The target is an integrase from Planctomycetota, possibly a single domain of it.

Target sequence: MKKHEWREKTEDGGVRLVTATRHAGKWALQSRLKSEMEWTKFPTIPLEDLEALREVIWNKYQRSRVPHGHVLEIDQLIERAKN

Starting binder sequence: SMEAKIKKMLRLIEELKKTGSLKVISEIVSQFIQADKEEFIVLFELAIKNAVGPGAKLVSKETIRKIGIKAWEDQDTDTFEDLLFLMFGIDPNQ

Computed backbone of the complex, before any changes:
Amino acid sequence: MKKHEWREKTEDGGVRLVTATRHAGKWALQSRLKSEMEWTKFPTIPLEDLEALREVIWNKYQRSRVPHGHVLEIDQLIERAKN
Amino acid sequence: SMEAKIKKMLRLIEELKKTGSLKVISEIVSQFIQADKEEFIVLFELAIKNAVGPGAKLVSKETIRKIGIKAWEDQDTDTFEDLLFLMFGIDPNQ
């Protein structure tokens, strides 16, 4: 199972914690405000989160830590979300 | 609380020493990414203080701290993994 994690600043100055996982060719995402205890799951990953995930995965691909196919999968999900 | 985060990190470090598990490394990296800067400094210092790998003796702690801060700023989980491999003598390819 591949796991990808990052932090984002929210507009009000808080922190959003994000975790994306890939299992059996499927991508899933969950997030939590750092001030809260509960994780929110996203059955369909929002476009903005797909774009952030793409950057994380691209950087790992350039370091030879993930296969190119994972970048292509995210690009496909991004194109679907735009349409 | 910060006390709870310290206790969790110490437990993860002990588990890493015993098992050399890549899953445990992933959990430690999660703790670093989820931390704010002040929390990260405390948690990363715990890993530095408990380092046992031969590479930890060959690289100054100051150098390790500088690399860790930049990895935190850049959210570079790959560098965190490499630092933990170094500090705990783990071969990621075994």

All structures and binding changes here are computed from predicted interfaces, and none is measured.

What happens when the binder's loop residue Asp36 is replaced, Asp36→Asn?

Result: The variant ranks far lower than the starting design, which stays the template for further changes. Asp36 rests against the target's Lys34, whereas with Asn the binder has no reliable predicted position. The two side chains are nearly the same size, so the negative charge beside that lysine probably matters.

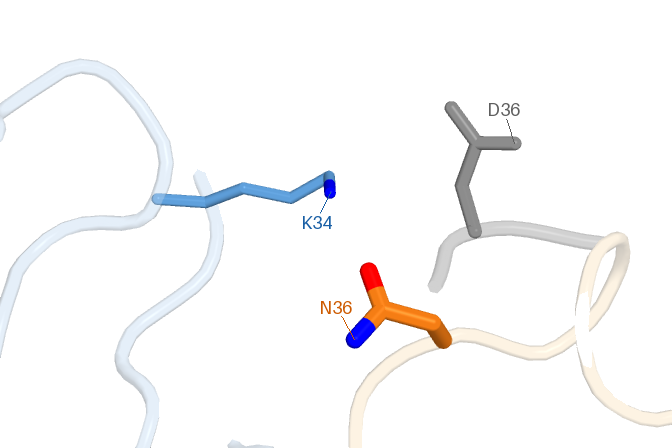
Asp36→Asn is overlaid on the template's pose near target Lys34, with the old side chain gray, the new one orange and target residues blue. Throughout, dashed lines are the polar contacts of just the one model drawn; only those that persist from model to model count as bonds in the text.

How does the binder fare with Gln34→Glu in helix 2 and Gln75→Asn in a loop?

Result: The pair is predicted to be severely damaging and is dropped. In the template, Gln34 lies against target Leu17 and hydrogen-bonds through its backbone to target Lys34. Gln75 contacts target Trp6 and Arg7 and bonds to the Arg7 backbone. The variant's placement is uncertain, and this comparison alone cannot separate the added charge from the shortened side chain.

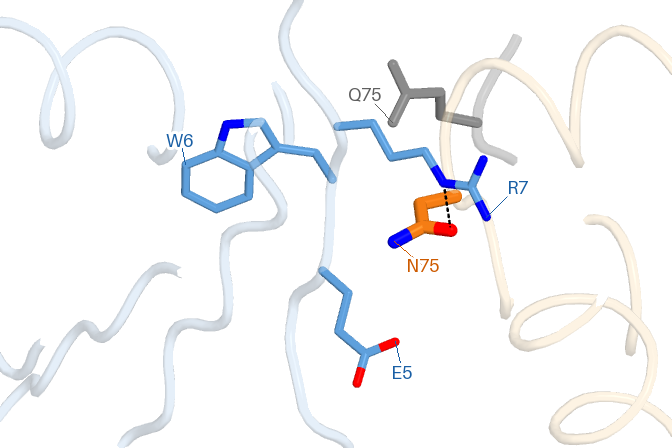
Gln75→Asn is shown with target Glu5, Trp6 and Arg7.

What is the effect of Ser26→Leu in helix 2 together with Asp78→Ala in helix 6?

Result: The variant ranks far below the template. Ser26 hydrogen-bonds to target Lys3, and Asp78 forms salt bridges with target Arg63 and Arg65. Neither nonpolar side chain can supply such bonds, and no dependable complex emerges. Either replacement, or both, could be responsible.

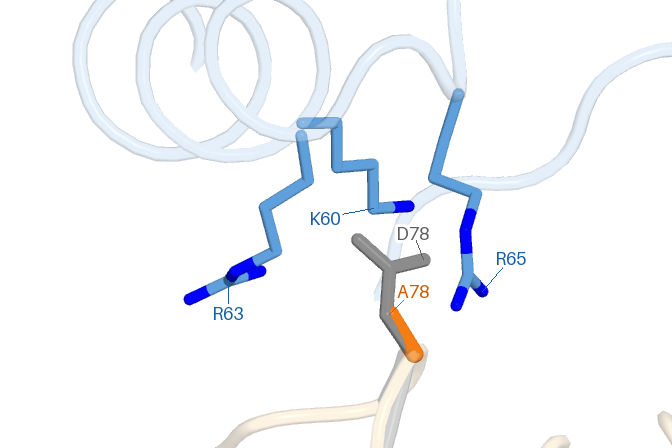
Asp78→Ala is overlaid on the template's pose near target Lys60, Arg63 and Arg65.

And if Glu39→Asn in helix 3 is combined with Gln75→Phe in the loop?

Result: Heavy damage is predicted, and the template stays. Asn lacks the charge for Glu39's salt bridge to target Lys34, while a phenylalanine ring cannot copy Gln75's hydrogen bond to the target's Arg7 backbone. The model cannot place this variant with confidence, and the share of each replacement is unknown.

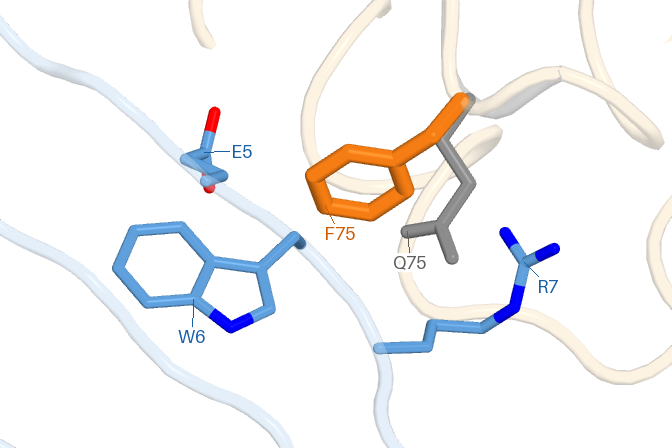
Gln75→Phe is overlaid on the template's pose beside target Glu5, Trp6 and Arg7.

What does the loop replacement Gln75→Asn do by itself?

Result: It ranks higher, and this variant becomes the template. Asn75 keeps the packing on target Trp6 and Arg7 and the bond to the Arg7 backbone, and adds a further hydrogen bond to Arg7. The shorter amide seems to suit this strand better. Elsewhere, the binder's Asp78 gains a backbone bond to target Arg65 and Asp82 a salt bridge to target Arg63, while Ser26 loses its bond to target Lys3.

This also points to Gln34→Glu as the likely problem in the earlier pair, perhaps because a charge is unwelcome against the target's nonpolar Leu17.

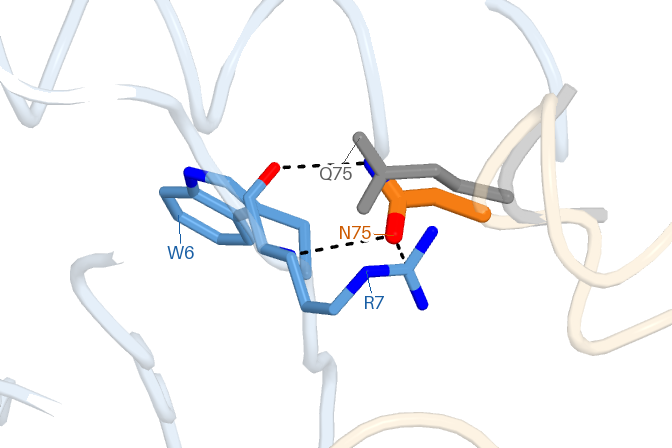
Gln75→Asn is shown with target Trp6 and Arg7.

How do Phe32→Asp and Gln34→Trp, both in helix 2, compare with the new template?

Result: Together they rank much lower and are discarded. Phe32 only grazes target Arg7, so its ring may mainly support the binder's own fold, a role Asp would fill poorly. Trp could crowd the space Gln34 occupies against target Leu17. With no trustworthy model of the complex, neither explanation can be singled out.

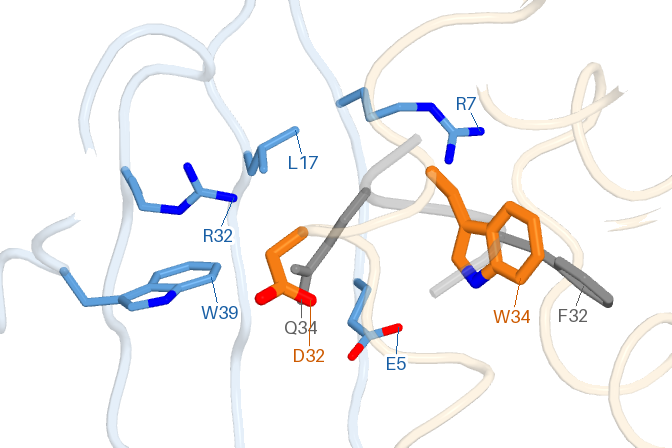
Phe32→Asp and Gln34→Trp are shown with target Glu5, Arg7, Leu17, Arg32 and Trp39.

What follows from Ala35→Leu in a loop plus Thr77→Ser in helix 6?

Result: The combination is predicted to be very damaging and is not kept. Leu35, like Ala, just brushes target Arg7 and Lys34. Ser77 gains a hydrogen bond to target Lys60, which Thr hardly reaches. However, the binder's Ser30 loses its bond to target Lys3, and Asn75 and Asp78 stop packing on target Arg7 and Arg63, respectively. The new bond may come at the price of a poorer overall fit.

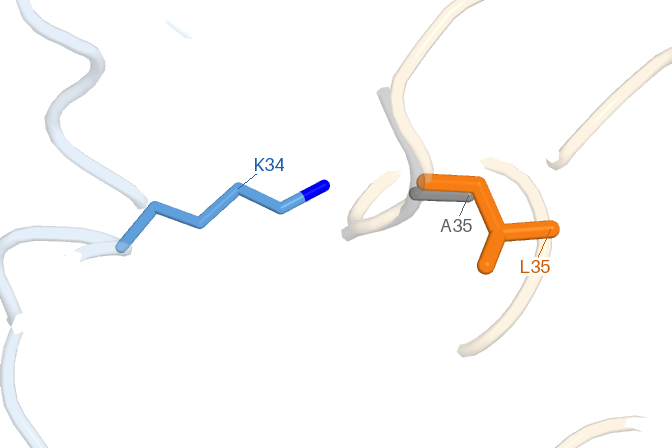
Ala35→Leu is shown near target Lys34.

Where does Ser30→His, in helix 2, rank?

Result: It ranks far lower, so Ser stays. Ser30 hydrogen-bonds to target Lys3 and Glu5. His keeps the Glu5 bond and leans on Glu5 and Trp39, but gives up Lys3. The binder also loses Asn75's packing on target Arg7 and Asp82's salt bridge to target Arg63. A small hydroxyl group apparently serves this spot better than a ring does.

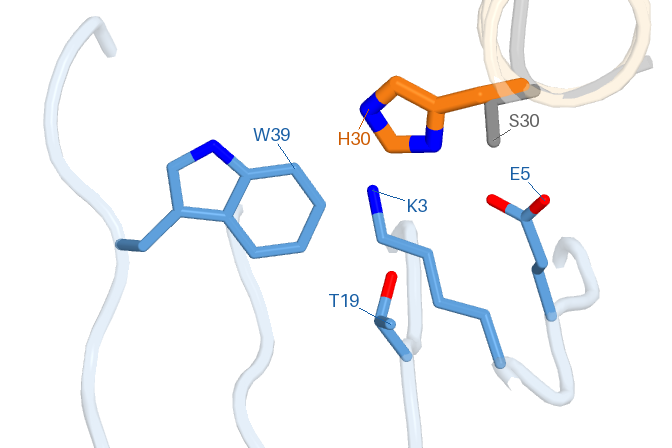
Ser30→His is shown with target Lys3, Glu5, Thr19 and Trp39.

What comes of Asp78→Asn in helix 6?

Result: The predicted damage is large, and Asp is retained. Asp78 nestles against target Arg63 and Arg65, with a salt bridge and a backbone hydrogen bond to the latter. Neutral Asn leaves Arg65, bonding instead to the backbone of target Asn59 and resting on Lys60 and Arg63. The binder's Asp76 also loses its salt bridge to Arg63. These arginines seem to call for a negative charge, which fits the earlier variant containing Ala78.

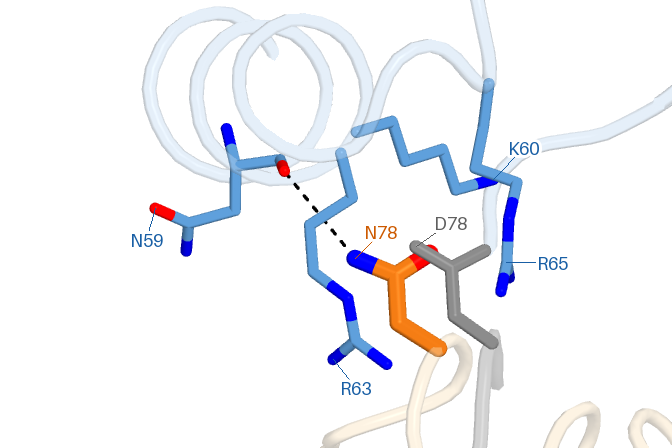
Asp78→Asn is shown with target Asn59, Lys60, Arg63 and Arg65.

How does the design respond to Gly55→Glu in helix 4?

Result: The replacement is predicted to be tolerated, with no real gain, and is not adopted. Neither residue makes lasting contact with the target. The binder's Asp78 loses its backbone bond to target Arg65 and Asp82 its salt bridge to target Arg63, which suggests that those particular contacts are dispensable.

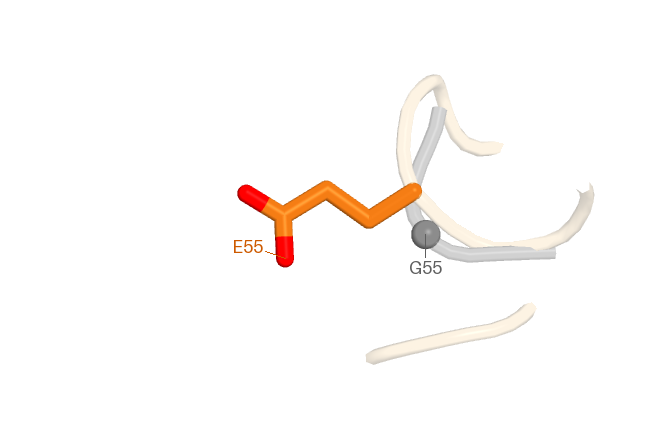
Gly55→Glu is shown, with no target residue near enough to draw.

What about Gln34→Trp in helix 2 with Asp82→Gln in helix 6?

Result: This variant falls far below the template. Trp again puts bulk where Gln34 meets target Leu17, and Gln82 lacks the charge for Asp82's salt bridges to target Arg63 and Arg65. No convincing binding arrangement is found. Trp34 is suspect, since both variants carrying it fare badly, but it is never tested alone.

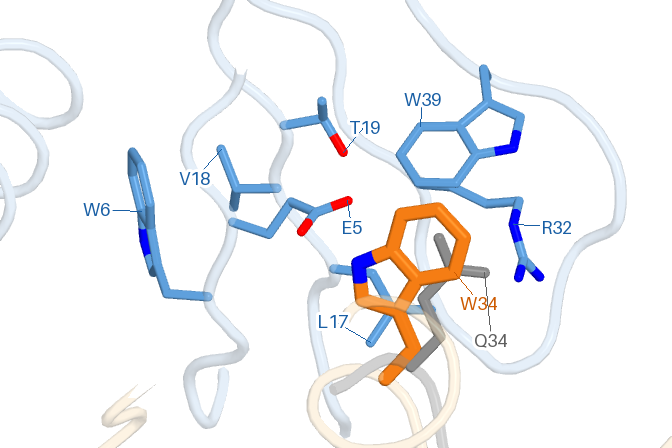
Gln34→Trp is shown among target residues including Leu17, Arg32 and Trp39.

How do the neighbouring loop replacements Ala35→Leu and Asp36→Glu fare?

Result: They are predicted to do severe damage, and neither is kept. Ala35 lightly touches target Arg7 and Lys34, and Asp36 sits against that lysine. Although Glu preserves the charge, the variant's position on the target is unresolved. The loop may have little room for larger side chains, but Leu35 also appears in an earlier low-ranking pair, so Glu36 need not be the cause.

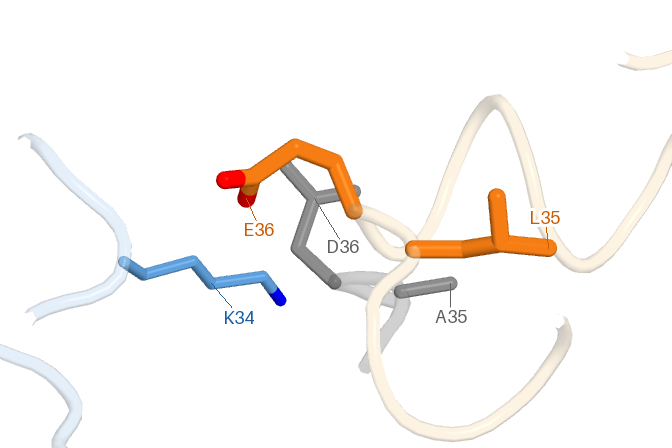
Ala35→Leu and Asp36→Glu are shown near target Lys34.

What is the outcome of Met87→Leu in helix 6?

Result: The ranking is essentially unchanged, and the template keeps Met. Neither side chain consistently touches the target. Exchanging similarly sized hydrophobic residues away from the interface probably disturbs little.

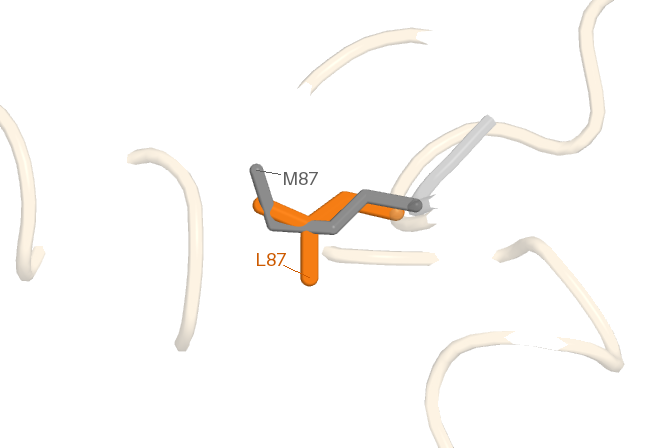
Met87→Leu is shown, with no target residue within drawing range.

What happens with Trp72→Tyr in helix 5?

Result: The variant ranks much lower, and Trp remains. Both residues lie against target Arg7 and hydrogen-bond to it through their backbones. The binder loses Asp78's backbone bond to target Arg65 and Asp82's bridge to target Arg63, but these also vanish harmlessly with Gly55→Glu. The contacts therefore do not explain the drop. Trp's broader ring may cover the arginine better or support the binder's fold.

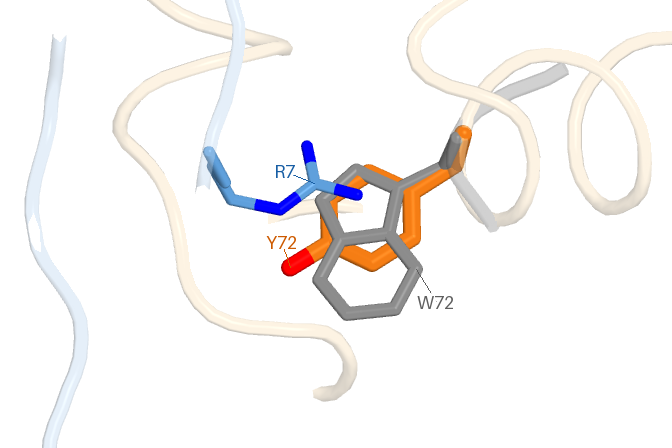
Trp72→Tyr is shown beside target Arg7.

How does Phe32→Ile in helix 2 perform alongside Glu39→Gln in helix 3?

Result: The pair is predicted to be highly damaging and is set aside. Ile replaces a ring that scarcely meets target Arg7, and Gln removes the charge behind Glu39's salt bridge to target Lys34. The complex cannot be modelled reliably. Losing that bridge is a plausible cause, as in the Asn39 variant, but neither position is changed in isolation.

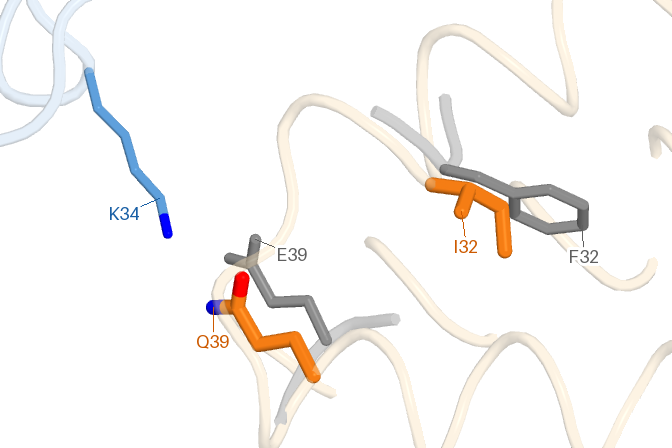
Phe32→Ile and Glu39→Gln are shown with target Lys34.

What is the effect of Lys5→Leu in helix 1 with Lys49→Gly in helix 3?

Result: The pair is predicted to be advantageous, and both replacements enter the template. The binder's Lys5 sits close to the like-charged target Lys34, while Leu5 makes no persistent target contact. Neither does Lys or Gly at binder position 49. Ser26 regains its bond to target Lys3, while Asp78's backbone bond to target Arg65 and Asp82's bridge to target Arg63 disappear.

Relief of repulsion near the target's Lys34 is a reasonable inference. Both replacements remove positive charge from a binder facing a basic surface, however, so neither can take the credit alone.

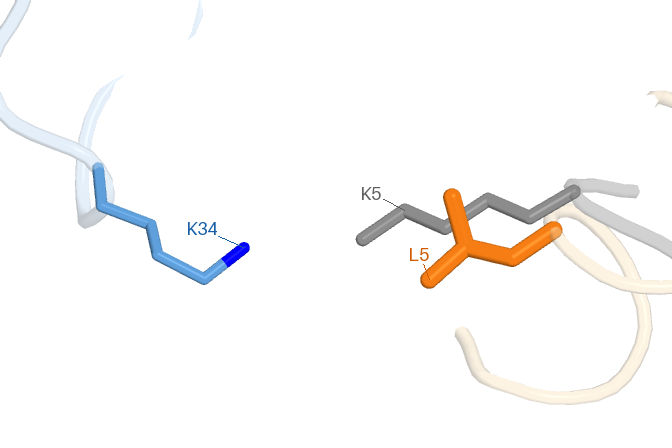
Lys5→Leu is shown near target Lys34.

How does Asp82→Glu in helix 6 compare with this template?

Result: It ranks lower, and Asp is kept. Both acids form a salt bridge with target Arg65, so the contacts offer no clear explanation. The longer, more flexible Glu may make the same pairing with less favorable geometry.

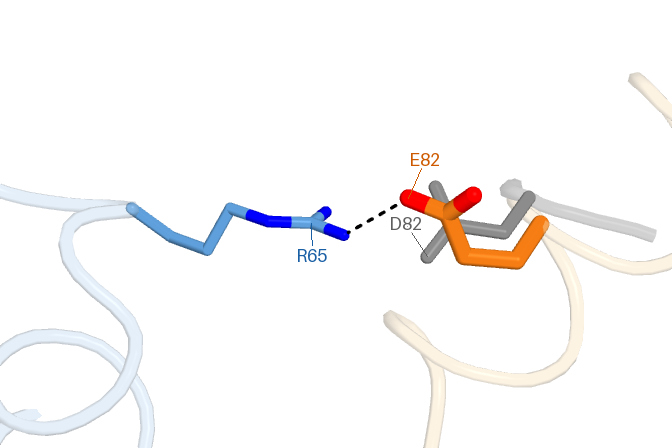
Asp82→Glu is shown beside target Arg65.

What does Ile33→Met in helix 2 do?

Result: A large drop is predicted, so Ile stays. Ile33 packs against target Glu5 and Trp6, and its backbone bonds to target Arg7. Met keeps the Glu5 and Arg7 contacts but misses Trp6. The binder also loses Ser26's bond to target Lys3, Asp36's contact with target Lys34 and Asp78's salt bridge to target Arg63. Ile's compact, branched shape probably seats the helix on this strand in a way flexible Met cannot.

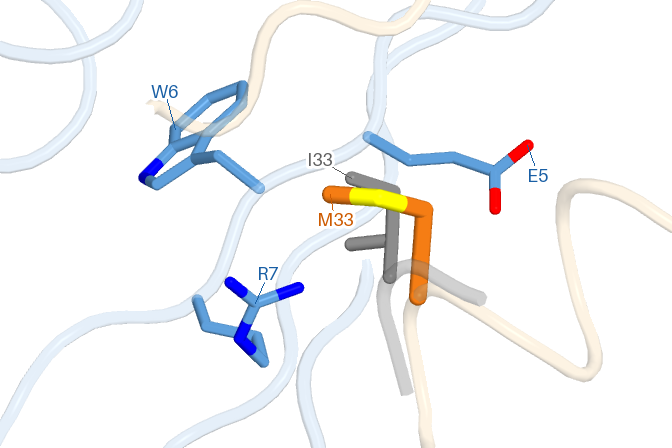
Ile33→Met is shown with target Glu5, Trp6 and Arg7.

The best design overall carries Lys5→Leu, Lys49→Gly and Gln75→Asn. It ranks far higher than the starting design, and its interface is predicted with confidence.

Final binder sequence: SMEALIKKMLRLIEELKKTGSLKVISEIVSQFIQADKEEFIVLFELAIGNAVGPGAKLVSKETIRKIGIKAWEDNDTDTFEDLLFLMFGIDPNQ

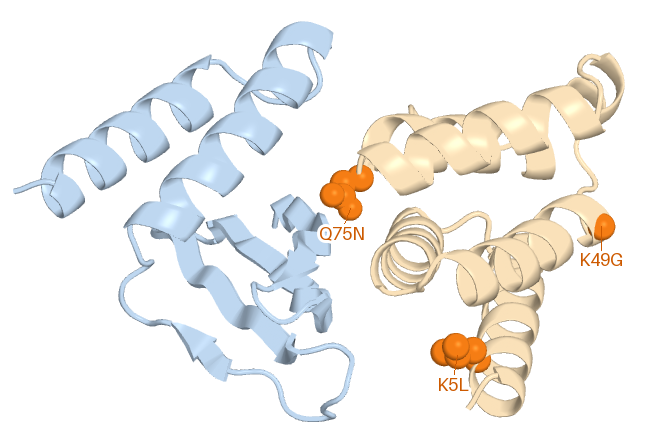
The whole final complex is shown with the target pale blue, the binder pale orange and the side chains that differ from the start as orange spheres.

The predictions favor a binder that fits closely along the target's strand from Lys3 to Arg7. That means small hydrogen-bonding side chains at binder positions 26 and 30, branched hydrophobic Ile at 33, Trp at 72 against target Arg7, and the short amide Asn at 75. Neutral Gln suits binder position 34, where in the final design it rests on target Leu17 and bonds to target Arg32 and Lys34.

Around this strand, the predictions favor acids facing the target's positive charges. The binder's Asp36 and Glu39 meet target Lys34, while Asp76, Asp78, Glu81 and Asp82 meet the patch formed by target Arg63 and Arg65. The clearest things to avoid are neutralizing Asp36 or Asp78 and introducing His30, Met33 or Tyr72. Positive charge near the target's Lys34, and Glu or Trp at binder position 34, also look unfavorable, on less direct evidence. Even lengthening Asp82 to Glu carries a predicted cost, whereas the replacements at binder positions 55 and 87, away from the interface, make little difference.